# Nanobody variants against a lactoylglutathione lyase/catechol 2,3-dioxygenase related enzyme

Target, a lactoylglutathione lyase/catechol 2,3-dioxygenase related enzyme: MAQNSVEESITNVKRLGHVAIRVQDVDRAKAFYIRLGMQLVWDDQDWCYLEAGPSRDGLALLGPGYKAAGPHFAFHFNKKSEVEKAHAELLESGVQVGSLHSHRDGTASFYLKDPEGNWLEMLYHPPEGIPSNQ

Starting nanobody, numbered sequentially along the chain: EVQLVESGGGLVQAGGSLRLSCAASGFLSRIIRDDWYRQAPGKQRVVVASITMYGFTSYSNSVKGRFTISRDNAKNTVYLQMNSLKPEDTAVYYCAATKFIGMGHFRPYWGQGTQVTVSS

This is the structural model for those sequences.
């Protein structure tokens, strides 16, 4: 096959919606990002979550004692069905993906690794706009 | 689980004012943000004002300077003070509360809505 200048995409990600990073000192890191203009959303002893901008892009700061999740980044989608479609497309292409979690509250997500071993999440959560019950 | 009840809507002349209230009850832990949305006939529901659990507020350009969101934590009530009302502010107004479930995971709750009608 001749070399092409454009490869066909497996799926179509939308927005890089949140990043989770490991930090040694959560309070120091939190204070730093607040000074950059991020807004504190959730604060816990071992971790916190901040947001920035009108899209509410997220940053999780994971302290050494926080074990429920590790470093990752997430692509946010606009519809639950888009996450489900991405999961199916990645499976069809032979990419290893985690289990699809599709919940009655309208959220959908799954995890996978990139070829370098970094964790990422494909995620939809219900929008704050139009109710889904129409 | 979380119940929201709006009140304070009605008919008002252009240039007038209204104050909407949104009373919250039920299991309110982990509510991180309250919003006012509006939906005009035949239009999409859009956010007009937001307030976080830490007191940060934001407004749409169409209402900035005229509307003020506030919260009384003792009463679990969010308010929208609407001044200098215009006919284009006519809509059903909904309050919403967002529960933080985890990183990037949120659950919204909605009130039933209250009608605001601004006559010329």

All structures here are computed models of the complex, and the binding outcomes are predicted from them, not measured.

1. The first mutant is Tyr54→Ile, in CDR2, where the tyrosine rests against target Leu40. Predicted affinity decreases, and the starting design remains the baseline. The model cannot place this mutant reliably, so there are no contacts to explain the loss.

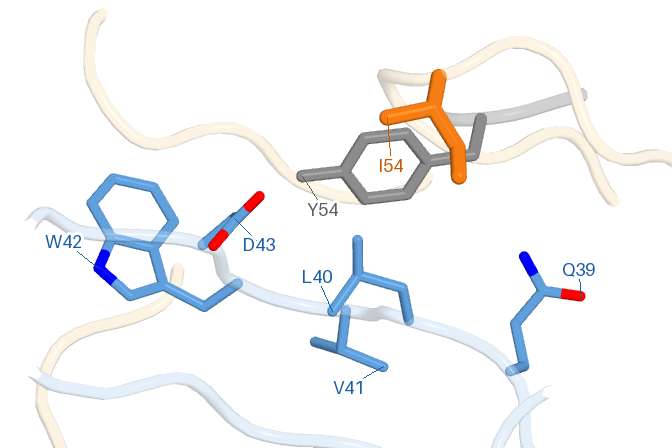
Tyr54→Ile beside target residues Gln39 to Asp43, with the old side chain gray, the new one orange and the target's residues blue. These views use one predicted model apiece and draw its polar contacts as dashes; only those that persist from model to model count as bonds in the text.

2. Met53→Arg/Phe100→Val changes two loops. Met53 in CDR2 only grazes target Val41, while Phe100 in CDR3 lies against target Val41, Trp42, Trp47 and Tyr49. Computed binding goes up sharply, and this becomes the baseline. Arg53 now lies on target Trp42, and Val100 keeps both tryptophan contacts, although binder Met103 and Gly104 lose touch with target Tyr49. Arginine may cover the indole well, and valine may fit more easily than a ring, but their contributions cannot be separated.

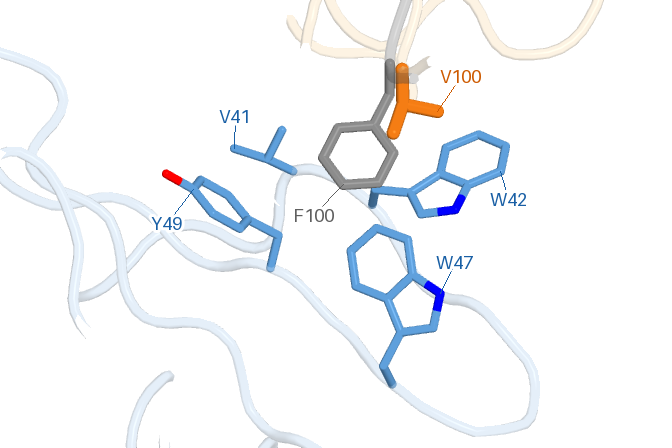
Phe100→Val with target Val41, Trp42, Trp47 and Tyr49.

3. Val100→Leu lengthens the side chain touching target Trp42 and Trp47. The mutant scores below the baseline. Leucine reaches the same tryptophans, and contacts even appear elsewhere, so no lost interaction accounts for the result. Possibly valine's compact shape suits this spot better.

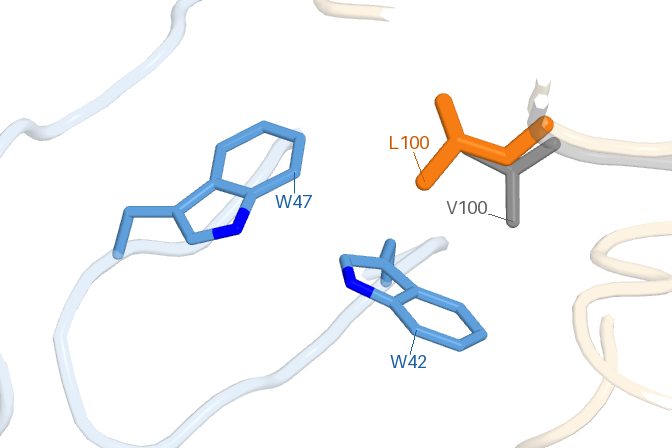
Val100→Leu against target Trp42 and Trp47.

4. Arg53→Trp puts an aromatic ring where arginine meets target Trp42. Predicted affinity decreases steeply. The new tryptophan touches target Trp42 and Asp43 and hydrogen-bonds to the backbone of target Val41, while binder Tyr54 trades its backbone partner from target Asp43 to Leu40. The bulky ring may disturb the seating of CDR2, and removing a positive charge near an aspartate could add to the cost.

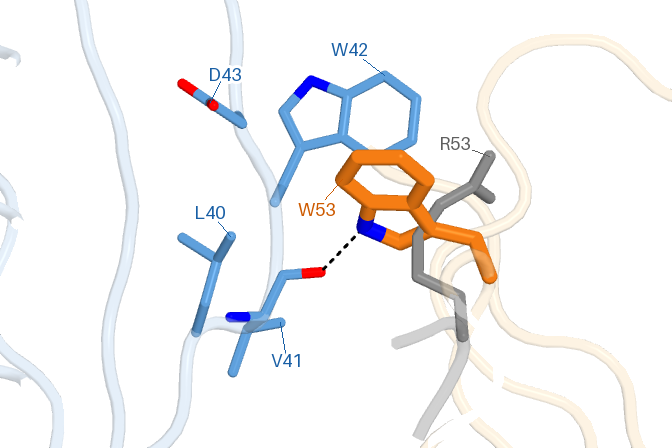
Arg53→Trp alongside target Leu40, Val41, Trp42 and Asp43.

5. Arg30→Glu reverses the charge of a CDR1 residue that also leans on target Trp42. This is expected to reduce affinity. Glutamate still touches the ring, so the cause may be electrostatic, with target Asp44 nearby favoring a positive side chain.

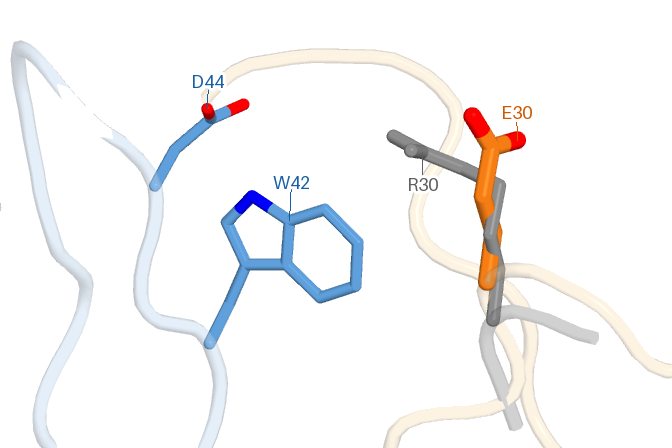
Arg30→Glu near target Trp42 and Asp44.

6. Ser50→Gln/Arg53→Ile alters two CDR2 residues, the serine that hydrogen-bonds to target Arg56 and the arginine on target Trp42. Computed binding goes down a long way. Both new residues keep those partners, but the nanobody shifts. Binder Arg33 and Asp35 lose their salt bridges to target Glu51 and Arg56, respectively. New links, from binder Arg30 to target Asp44 and from binder Tyr37 to the backbone of target Glu128, apparently do not compensate. Either substitution could be responsible.

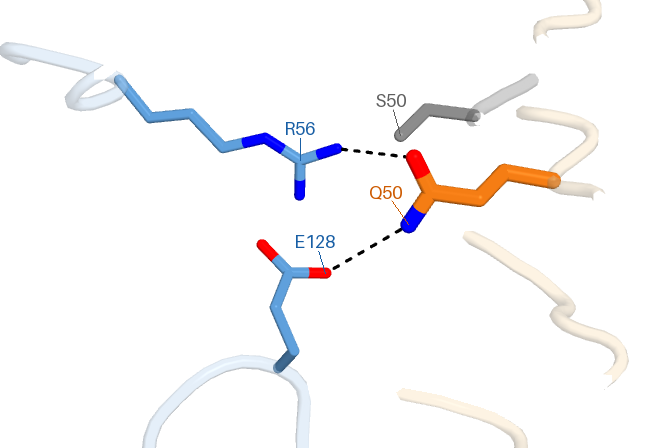
Ser50→Gln with target Arg56 and Glu128.

7. Arg30→Ser places a small, neutral residue at the CDR1 contact with target Trp42. Predicted affinity decreases. Serine still reaches the tryptophan, as glutamate does, which suggests that arginine's length or charge matters beyond simply making contact.

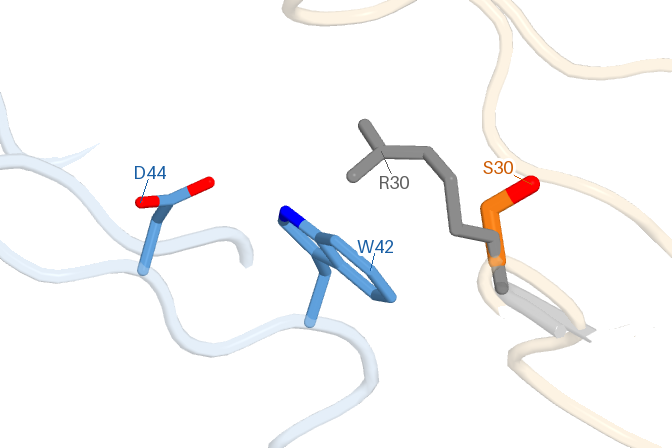
Arg30→Ser near target Trp42 and Asp44.

8. Asp35→Trp replaces the CDR1 carboxylate that forms a salt bridge with target Arg56. The result scores below the baseline. Tryptophan lies against target Arg56 and Glu128, and contacts form elsewhere, but the added packing seems a poor exchange for the charge pair.

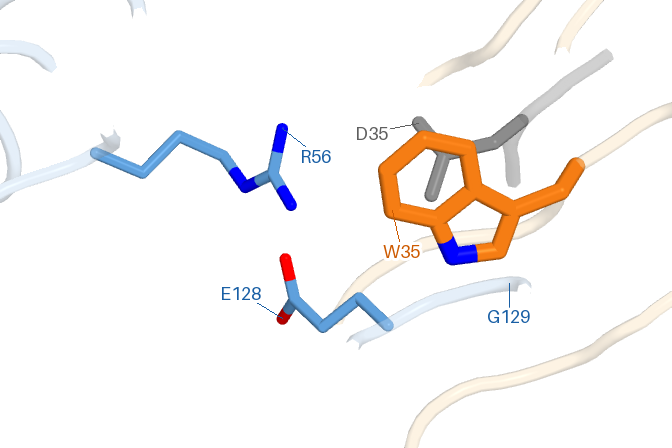
Asp35→Trp with target Arg56, Glu128 and Gly129.

9. Arg107→Lys changes a CDR3 residue that touches target Asp105. Computed binding is essentially unchanged, and the baseline keeps arginine. Lysine holds the contact and adds a hydrogen bond to that aspartate's backbone, so either long, positive side chain appears adequate.

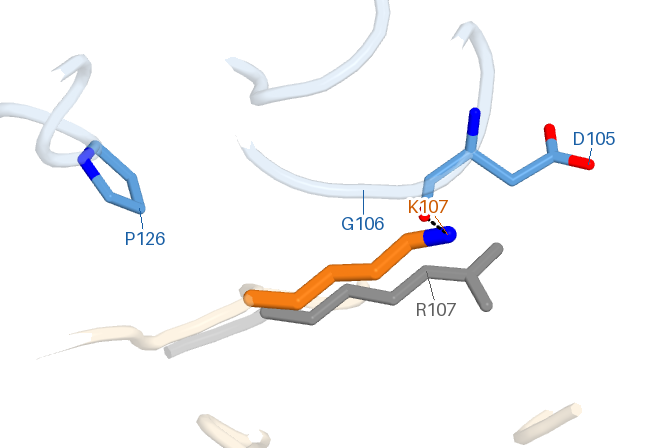
Arg107→Lys beside target Asp105, Gly106 and Pro126.

10. Met103→Val shortens a CDR3 side chain lodged among target Trp47, Ala60, Leu62, Tyr66 and His72. Predicted affinity increases, and the substitution joins the baseline. Valine gives up target Ala60 and picks up Ala69. Binder His105 also settles against target Glu121, and binder Arg107 gains a salt bridge to target Asp105. A less flexible hydrophobic residue may cost less to order in this pocket, or help the rest of the loop sit well.

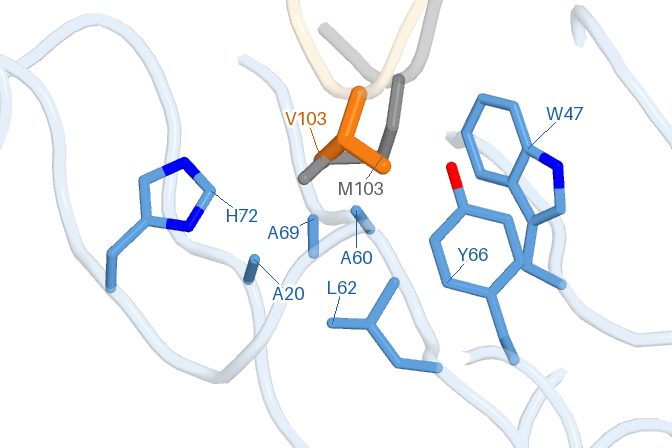
Met103→Val among target Trp47, Ala60, Leu62, Tyr66, Ala69 and His72.

11. Phe106→Ser removes the CDR3 ring that contacts target Tyr49 and His125. This is expected to reduce affinity greatly. Serine hydrogen-bonds to target His125 but no longer reaches Tyr49, and a small polar group probably cannot replace the aromatic packing.

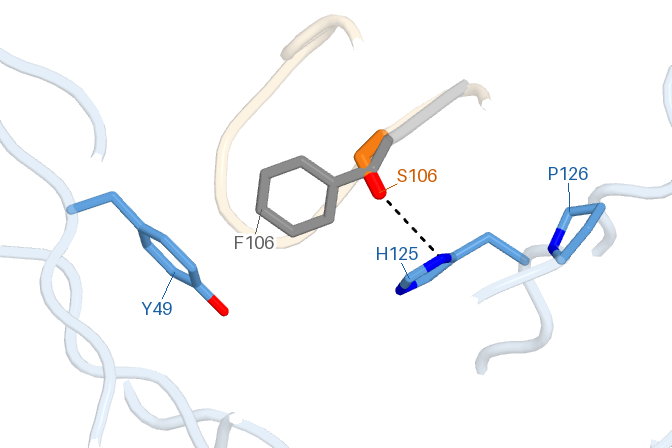
Phe106→Ser with target Tyr49, His125 and Pro126.

12. Asp35→Glu adds a methylene to the acidic partner of target Arg56. The mutant scores above the baseline and takes its place. The salt bridge persists, while binder Val103 loses its contact with target Leu62. The contacts show no obvious gain, though the longer reach may give the charge pair better geometry.

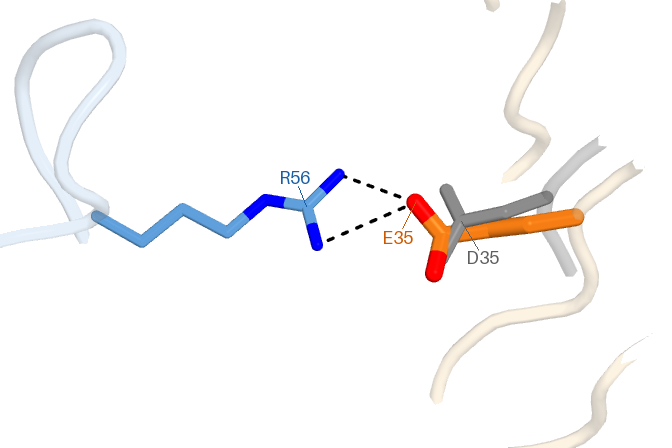
Asp35→Glu facing target Arg56.

13. Ile32→Val trims a CDR1 residue resting on target Val41 and Trp42. Predicted affinity holds about level, and isoleucine stays. Valine touches both partners, so the extra carbon seems dispensable.

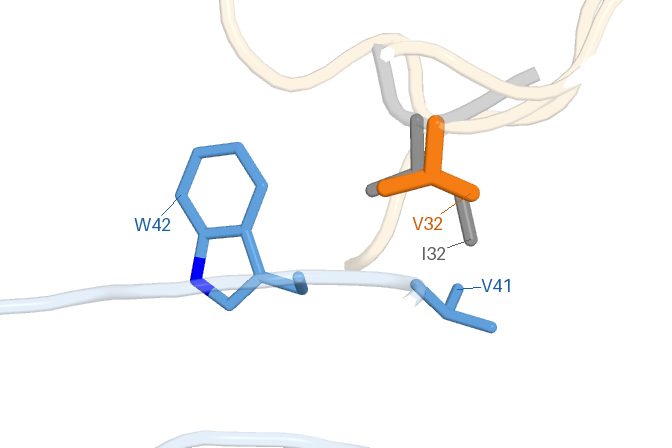
Ile32→Val against target Val41 and Trp42.

14. Ile32→Gly/Val100→Thr removes the side chain on target Val41 and Trp42 and puts a hydroxyl into the one on target Trp42 and Trp47. Computed binding goes down. Glycine scarcely reaches its neighbors, whereas threonine keeps both tryptophan contacts. Lost hydrophobic cover, a looser CDR1 or added polarity beside the rings could each contribute, and this pair does not distinguish them.

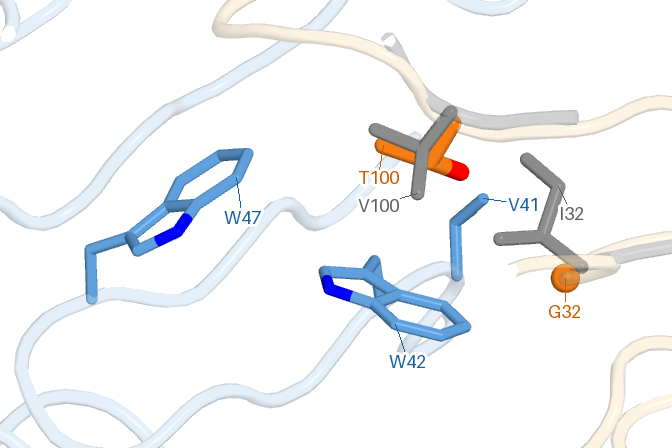
Ile32→Gly/Val100→Thr with target Val41, Trp42 and Trp47.

15. In Phe56→Thr/Ser58→Thr, both in CDR2, the phenylalanine touches target Gln39 and the serine has no consistent partner. The mutant scores about even with the baseline and is not carried forward. Thr56 keeps the contact with target Gln39 and adds a hydrogen bond, while Thr58 remains unengaged. This part of the interface does not appear to require a ring.

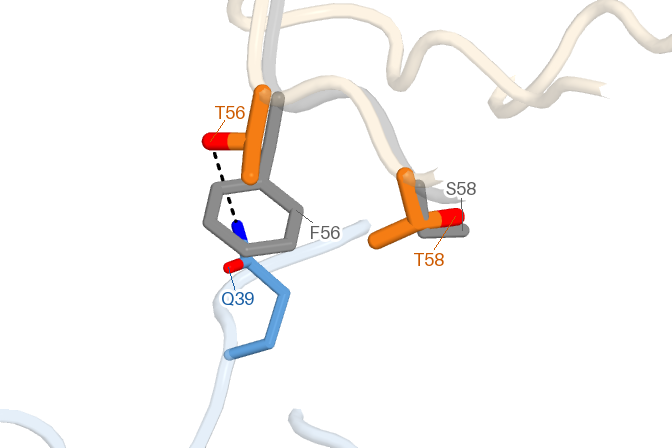
Phe56→Thr/Ser58→Thr with target Gln39.

16. Arg33→Ser replaces a CDR1 arginine that pairs with target Glu51 and lies against target Arg56 despite their like charges. Predicted affinity decreases. Serine makes no lasting contact, and binder Glu35 also loses its bridge to target Arg56. The arginine thus seems to organize a network of charges worth more than any repulsion it brings.

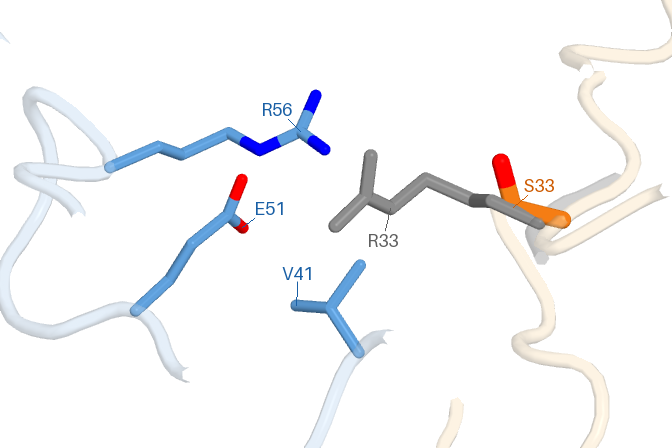
Arg33→Ser near target Val41, Glu51 and Arg56.

17. Arg33→Leu/Pro108→Leu changes that same partner of target Glu51 and Arg56, along with the CDR3 proline resting on target Pro126. Computed binding goes down markedly. Leu33 only brushes target Arg56, Leu108 hardly reaches target Glu128, and the salt bridge from binder Glu35 disappears again. The broken network probably contributes, but the larger drop cannot be assigned to either leucine alone.

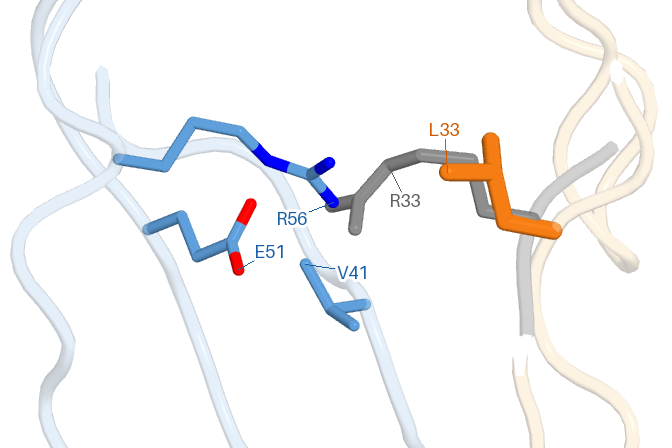
Arg33→Leu near target Val41, Glu51 and Arg56.

18. Glu35→Gln turns the carboxylate paired with target Arg56 into an amide of similar size. The substitution is expected to reduce affinity, and glutamate stays. Glutamine makes only glancing contact with target Arg56 and Glu128, which points to charge as the key property here.

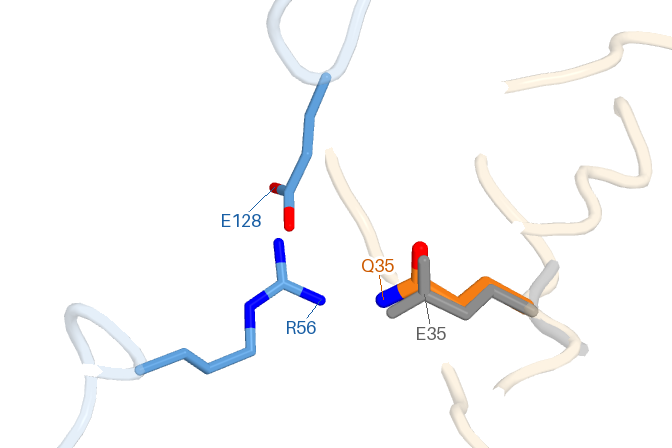
Glu35→Gln with target Arg56 and Glu128.

The best design overall is mutant 12, which differs from the start by Asp35→Glu/Met53→Arg/Phe100→Val/Met103→Val. Its predicted affinity is far higher than the starting design's, and its interface is modeled with confidence.

Final sequence: EVQLVESGGGLVQAGGSLRLSCAASGFLSRIIRDEWYRQAPGKQRVVVASITRYGFTSYSNSVKGRFTISRDNAKNTVYLQMNSLKPEDTAVYYCAATKVIGVGHFRPYWGQGTQVTVSS

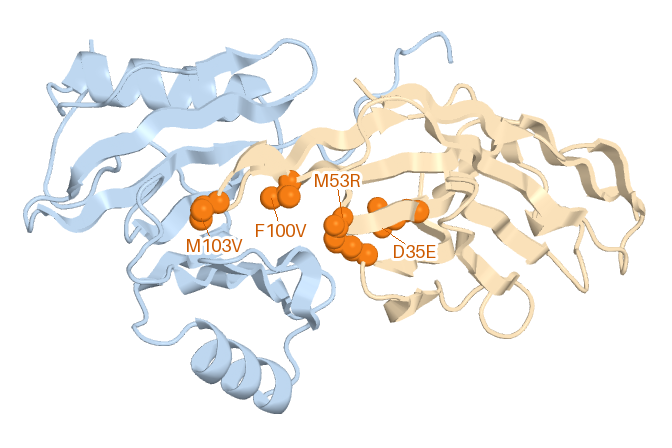
The whole final complex, with the target pale blue, the binder pale orange and the side chains that differ from the start as orange spheres.

The predictions favor a binder that surrounds target Trp42 and Trp47 with well-fitted side chains. That means arginine at binder positions 30 and 53, isoleucine or valine at 32, and compact valines at 100 and 103, the latter reaching toward target Tyr66, Ala69 and His72. They also favor aromatic residues at binder 54 and 106, with Tyr54 along target Leu40 and Val41, and Phe106 against target Tyr49 and His125. The charged patch at target Glu51 and Arg56 is best matched by binder Arg33 and an acid at 35, preferably glutamate.

The models leave some freedom at binder positions 56 and 58, and accept lysine at 107. They disfavor neutralizing binder 33 or 35, replacing the arginine at 30, removing the rings at 54 or 106, and adding bulk at 53 or 100. Several mutants gain contacts yet lose predicted affinity, so fit and charge pairing appear to be better guides than the amount of contact.